# Shaping a nanobody against a Puniceicoccales pathogenicity locus protein

The starting design is a 117-residue nanobody that rests its CDR2 and CDR3 loops against a patch of helices and loops. Its target is a Puniceicoccales protein annotated as "Pathogenicity locus", possibly a single domain of it. Nothing here was tested at the bench: structures and binding effects all come from a model.

Target: MKGRGGAGTLDSLIPLAELDAFMPPRKKKETDYEALSSSFMRVPKMKVDAARALLSLGLKQIYQLEGRSPDSLFDEYKKLQPKADLELRACFRLAVYYAENQPPDPAMMELSVWRK

Starting nanobody: QVQLVESGGGLVQAGGSLRLSCAASGISVSSVSMAWYRQDPGKQRALVARIFRRGRIIYDDSVKGRFTISRDNAKNTVHLQMNSLKPEDTAVYYCNALLAAFELEYWGQGTQVTVSS

Modelled complex:
């Protein structure tokens, strides 16, 4: 039992884990689930926010990134989300690189490479 | 340092065939996306065919079934086989190499294709 008068009984220590099971809104979980389950999450170091952004542009599969300018994709995304984090542009560059280079060079699979 | 040199253009009668070649230097055709574009006077270049690094191919609808893009890794060349040519296929054709993740694009000088009726 949490802070409830202290040294009363020992049977009050059971945690209420059931509350965690019913807290999150289903709509937010469904949005995160689509992004988390997308093929874009198979790209090493890919962030869920970037996968969600690519889905919002109508892209669903990694192969659709082949030949696409990642900076143009980010510019299109900014039309939807004007305050989009510049980190997403680096993620787009990484994802396009991955789509075009199989197997990828491990040195190129770091987000820091793509932030310039 | 990267160069793309087109050849094989010329004058041909409608219904005929041409084979365009793009010789690459400074870059391996197997390591990039390669394409053929066409340009009509006063218009932007338009995609005709693209072969991606992993072998996926796309064509403009107007050339499907008539044109074939292919890659010869040993000769470091890309080809466009143009069959059943029509007068509307008349244009300057350009070879293109694309490294999209790096925002790098290379163009050849173009080769004229003229199809007479």
């Amino acid at each position: 039992m949490k802070g409830r008068g202290g040294a009363g009984t020992l049977d009050s220590l059971i945690p209420l884990a059931e509350l965690d099971a019913f807290m999150p809104p289903r709509k937010k979980k469904e949005t995160d689930y689509e992004a988390l389950s997308s093929s874009f999450m198979r790209v090493p170091k890919m962030k869920v926010d970037a996968a969600r952004a690519l889905l919002s542009l109508g892209l669903k599969q990694i192969y659709q990134l082949e030949g696409r300018s990642p900076d143009s994709l980010f510019d299109e995304y900014k039309k939807l989300q004007p305050k989009a984090d510049l980190e997403l542009r680096a993620c787009f560059r990484l994802a396009v690189y991955y789509a075009e280079n199989q197997p990828p060079d491990p040195a190129m699979m770091e987000l820091s490479v793509w932030r310039k | 340092q990267v160069q793309l040199v087109e050849s094989g253009g010329g004058l041909v009668q409608a219904g005929g065939s041409l084979r365009l070649s793009c010789a690459a230097s400074g870059i391996s055709v197997s390591s990039v996306s390669m394409a053929w574009y066409r340009q009509d006077p006063g218009k932007q270049r338009a995609l005709v065919a693209r072969i991606f690094r992993r072998g996926r191919i796309i064509y403009d609808d107007s050339v499907k079934g008539r044109f074939t893009i292919s890659r010869d890794n040993a000769k470091n060349t890309v080809h466009l086989q143009m069959n059943s040519l029509k007068p509307e296929d008349t244009a300057v054709y350009y070879c293109n190499a694309l490294l999209a993740a790096f925002e790098l694009e290379y163009w050849g000088q173009g080769t004229q294709v003229t199809v007479s009726s």

Numbering runs sequentially along each chain, without an antibody scheme. In CDR2, F52 lies against target E66 and G67, R53 hydrogen-bonds to target E100 and N101, R54 touches target Q102, and R56 reaches target Y63 and E66. In CDR3, L98 and A100 cover target G67, while A101 and F102 meet a hydrophobic patch of target V96, Y97, M108 and W114. Binder E103 sits by target S69, P70 and D71.

Each round makes a substitution in the parent, the best design so far, and is judged against it.

## 1. What does L99G do in CDR3?

L99G is predicted to weaken binding sharply. Binder L99 only grazes target E100, yet with glycine the model cannot place the nanobody reliably. So little contact hardly explains the loss; glycine may make the loop too flexible.

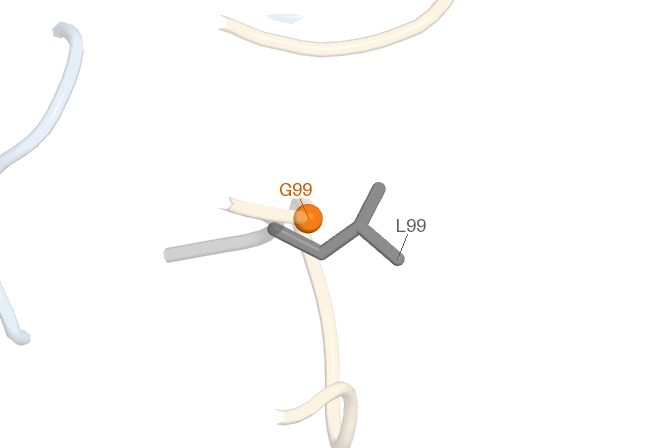
L99G laid onto the parent's pose, with the old side chain gray and the new one orange; target residues, blue in these close-ups, are too distant to appear here. Here and below, any dashes link polar atoms that lie close in one sampled model; the text counts only contacts that most of the models share.

## 2. How does R54L fare in CDR2?

R54L is predicted to boost binding. The arginine touches target Q102, and leucine keeps that contact while adding target E100. Arginine forms no salt bridge here, so a compact nonpolar side chain may fit better at little cost. The new parent carries L54.

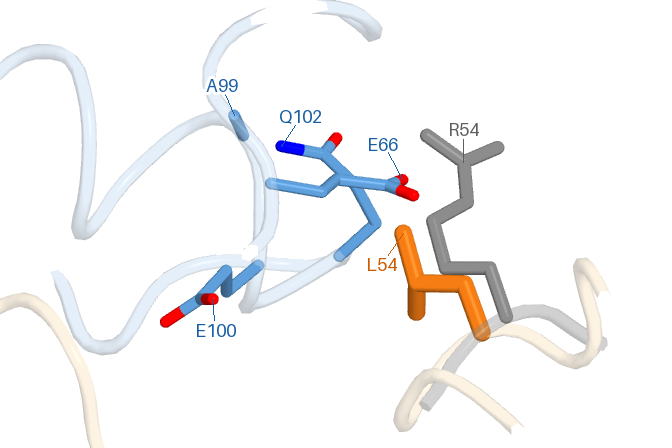
R54L with target E66, A99, E100 and Q102.

## 3. What comes of L98F?

The prediction for L98F is a large loss of binding. Binder L98 rests on target G67, and the phenylalanine variant has no trustworthy pose. Glycine lets a partner come close to the target's backbone, where a rigid ring may be too bulky.

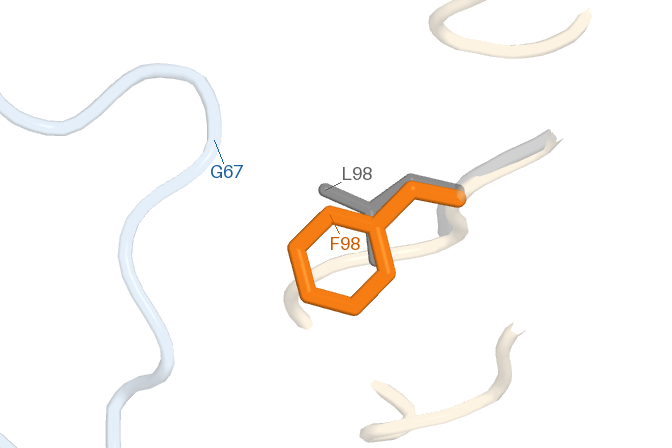
L98F laid onto the parent's pose, beside target G67.

## 4. What is the effect of F52Y?

F52Y is predicted to be very harmful. The parent's F52 lies against target E66, but with tyrosine the docking becomes uncertain. The only addition is a hydroxyl, which may lack room or a suitable hydrogen-bond partner.

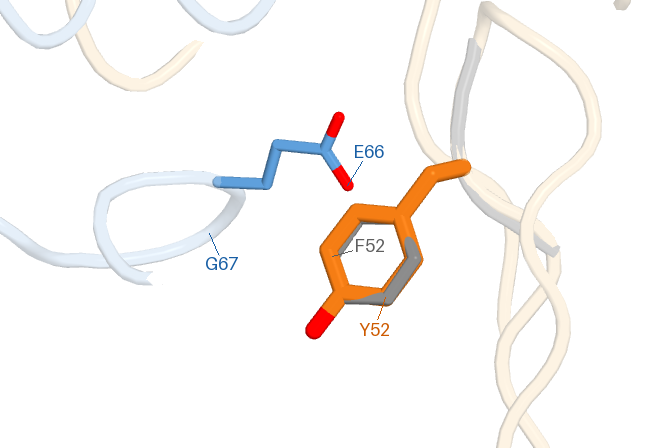
F52Y laid onto the parent's pose, with target E66 and G67.

## 5. How does A100S play out?

A100S is predicted to diminish binding. Serine keeps the alanine's contact with target G67 and adds a hydrogen bond to target E100. That bond may not repay the cost of taking a hydroxyl out of water and into a snug site.

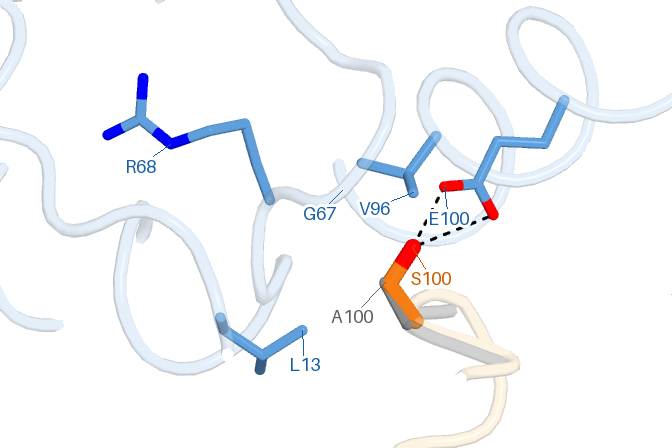
A100S with target L13, G67, R68, V96 and E100, the old binder laid onto the new pose.

## 6. What happens with L99M?

L99M is predicted to strengthen binding. Like leucine, methionine just brushes target E100, but the pose shifts. The backbones of binder A100 and A101 gain hydrogen bonds to target E100, while binder L54 loses touch with it.

The benefit seems indirect: methionine may support the loop, as glycine presumably cannot, while letting it settle differently. M99 joins L54 in the parent.

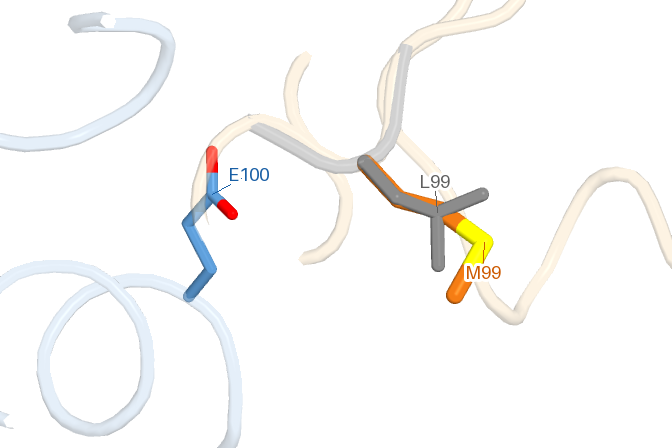
L99M near target E100, the old binder laid onto the new pose.

## 7. Where does F52G lead?

F52G is predicted to diminish binding greatly. Glycine gives up the ring's contact with target E66 and makes no lasting one of its own. Binder R56 now leans on E66 but loses its hydrogen bond to the target Y63 backbone, and binder A101 loses its bond to target E100. The ring probably braces the surrounding interface.

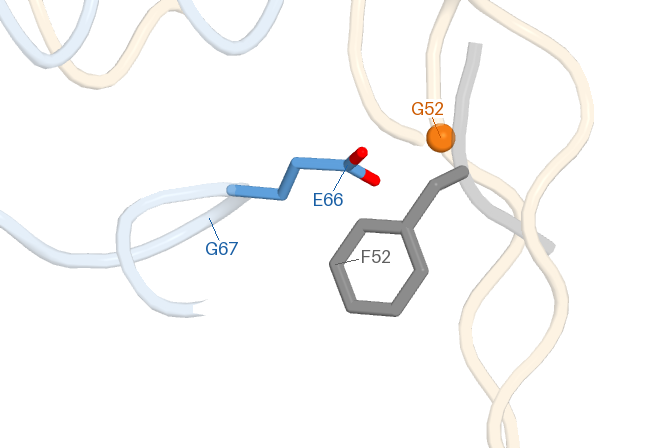
F52G with target E66 and G67.

## 8. What does R56I change?

A steep drop in binding is predicted for R56I. Binder R56 lies against target Y63, hydrogen-bonds to its backbone and forms a salt bridge with target E66. Isoleucine's side chain can supply neither polar interaction, which may be why no dependable pose emerges.

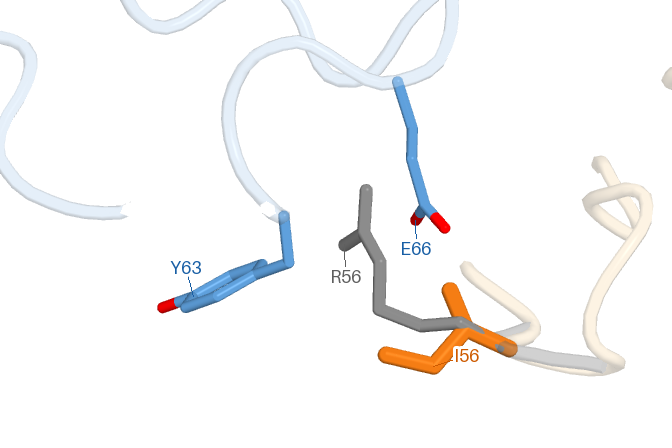
R56I laid onto the parent's pose, with target Y63 and E66.

## 9. How does the interface respond to A100Q?

A100Q is predicted to be strongly harmful. Binder A100 nestles against target G67, its backbone bonded to target E100. With glutamine the model is unsure where the nanobody sits, suggesting that a longer side chain obstructs this close approach.

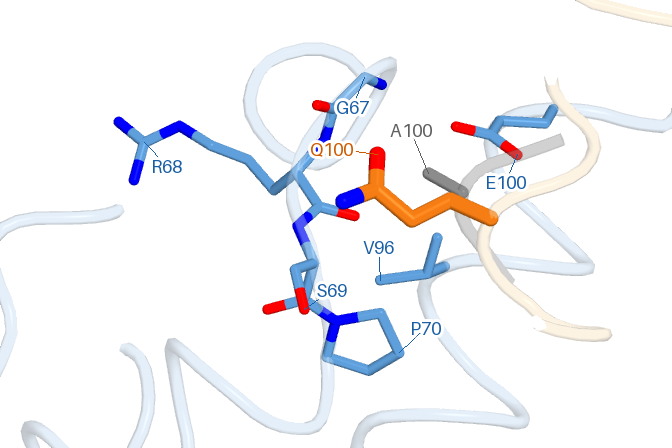
A100Q among target G67, R68, S69, P70, V96 and E100.

## 10. And what about A100L?

A100L is predicted to weaken binding severely. The alanine's fit against target G67 and backbone bond to target E100 again give way to an uncertain pose. Since polar glutamine and nonpolar leucine both fare worse than small serine, size is probably the main constraint.

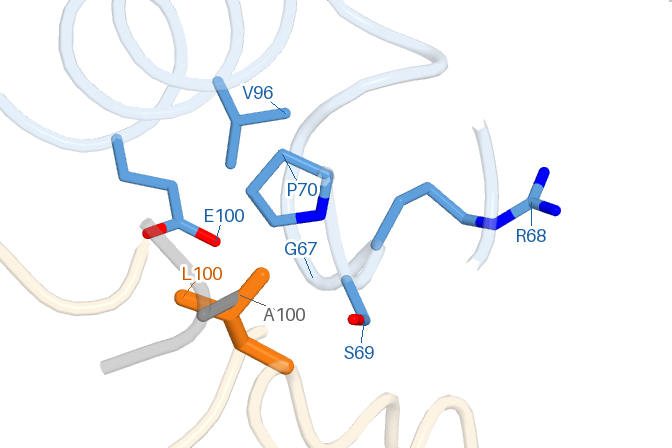
A100L among target G67, R68, S69, P70, V96 and E100.

## 11. What follows from R56N?

R56N is predicted to diminish binding drastically, and the complex cannot be modelled with confidence. Asparagine can donate hydrogen bonds, but it is neutral and short. It probably cannot span target Y63 and E66 as arginine does.

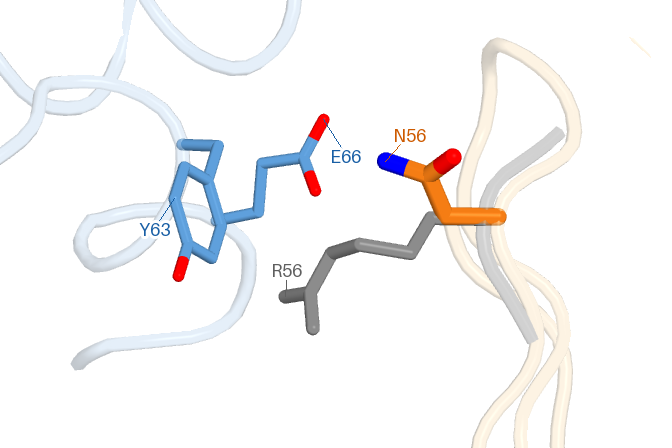
R56N laid onto the parent's pose, with target Y63 and E66.

## 12. What does L54Y bring to CDR2?

L54Y is predicted to be very harmful. Where the parent's leucine touches only target Q102, tyrosine spreads over target E100, N101 and Q102 and hydrogen-bonds to the Q102 backbone. Meanwhile, binder R56 loses its bond to the target Y63 backbone. The ring may win its local contacts by pulling CDR2 away from a more valuable one.

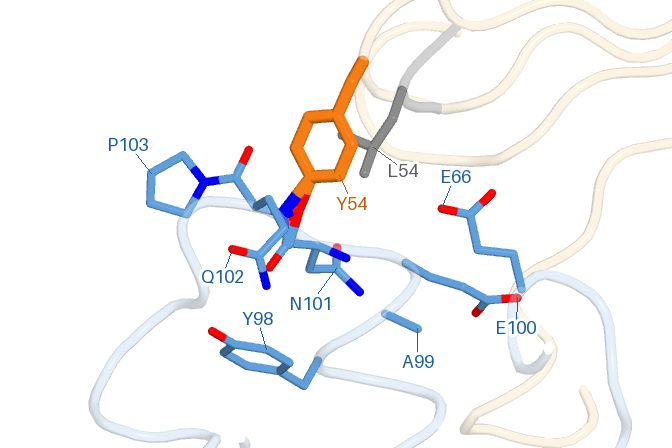
L54Y with target E66, Y98, A99, E100, N101, Q102 and P103.

## 13. How does R53Y turn out?

With R53Y, binding is predicted to weaken substantially. The parent's arginine touches and hydrogen-bonds to target N101. Tyrosine covers target E100, N101 and Q102, bonding instead to the Q102 backbone, and the pose shifts. The contacts alone do not explain the loss, though the ring may force a poorer overall fit.

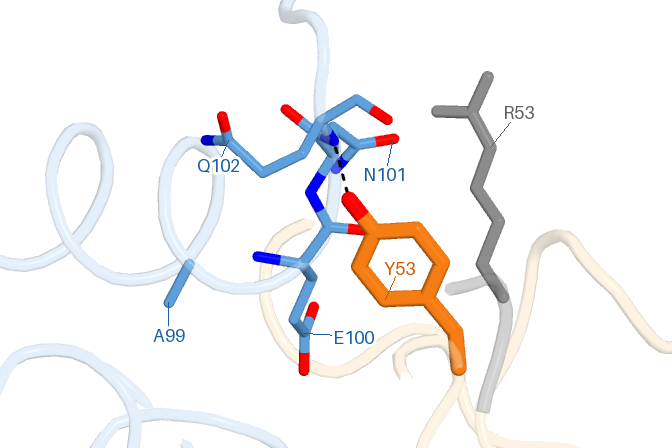
R53Y with target A99, E100, N101 and Q102.

## 14. What difference does R53Q make?

R53Q is predicted to be helpful. Glutamine gives up the arginine's contact and hydrogen bond with target N101 and rests against target E100 as the pose shifts. A shift alone says little, since tyrosine also causes one; a smaller, flexible side chain may simply be easier to accommodate. The parent now carries Q53, L54 and M99.

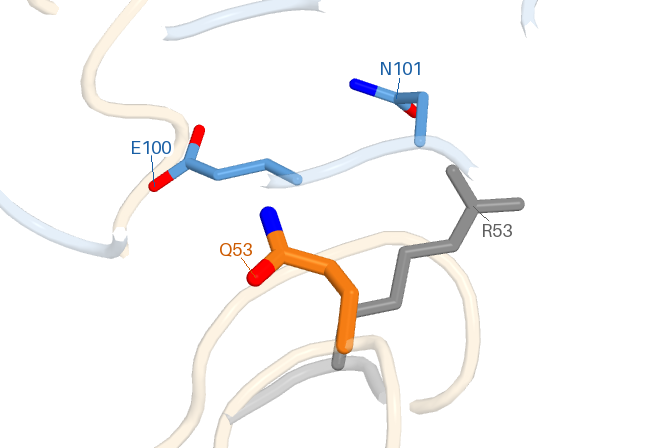
R53Q with target E100 and N101.

## 15. What is the result of R56F?

R56F is predicted to weaken binding greatly, leaving the pose in doubt. A phenyl ring could in principle lie against target Y63, but it cannot replace arginine's hydrogen bond there or its salt bridge to target E66. Together with isoleucine and asparagine, this points to a need for both reach and positive charge.

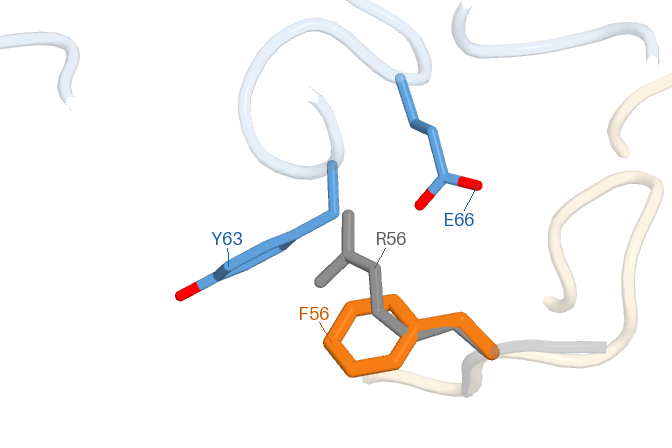
R56F laid onto the parent's pose, with target Y63 and E66.

## 16. What does E103F do in CDR3?

E103F is predicted to be highly harmful. Binder E103 touches target S69 and D71, hydrogen-bonding to S69 and the D71 backbone. Phenylalanine removes a negative charge close to that aspartate, but its ring cannot make those bonds, and the model finds no convincing placement. The bonds appear to outweigh any repulsion, though the ring's bulk may also matter.

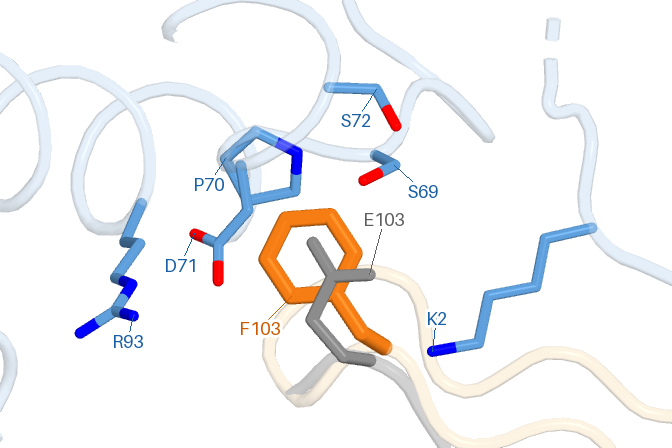
E103F laid onto the parent's pose, with target K2, S69, P70, D71, S72 and R93.

## What this target wants from a binder

The best design comes from round 14 and carries R53Q/R54L/L99M. It is predicted to bind far more strongly than the starting nanobody, and its interface is modelled with confidence.

Final nanobody: QVQLVESGGGLVQAGGSLRLSCAASGISVSSVSMAWYRQDPGKQRALVARIFQLGRIIYDDSVKGRFTISRDNAKNTVHLQMNSLKPEDTAVYYCNALMAAFELEYWGQGTQVTVSS

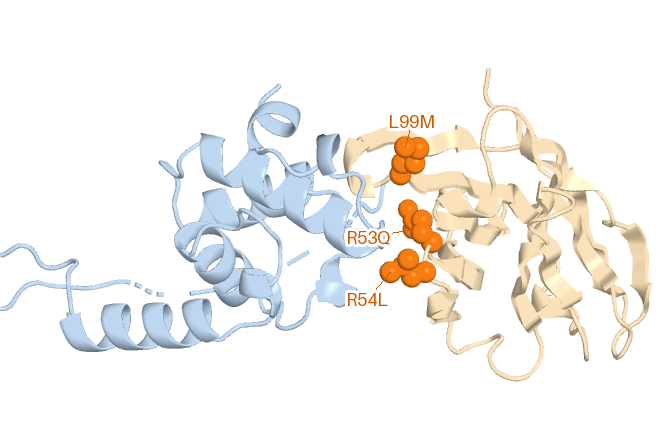
The final complex, with the target pale blue, the binder pale orange and the side chains that differ from the start as orange spheres.

In CDR2, the predictions favor arginine at binder position 56 to engage target Y63 and E66, and phenylalanine at 52 against E66. Beside target E100 and Q102, they favor medium-sized, uncharged side chains: glutamine at binder 53 and leucine at 54.

In CDR3, they favor leucine at 98 and a small alanine at 100 over target G67, with methionine at 99 apparently helping the backbone bond to target E100. Glutamate at binder 103 supplies hydrogen bonds to target S69 and D71. Binder A101 and F102 cover the target's hydrophobic patch around Y97 and W114, although neither is varied here.

The predictions argue against glycine at binder 52 or 99, tyrosine at 52, 53 or 54, phenylalanine at 98 or 103, anything larger than alanine at 100, and giving up R56. On this surface, keeping the existing anchors well seated appears to matter more than adding contacts.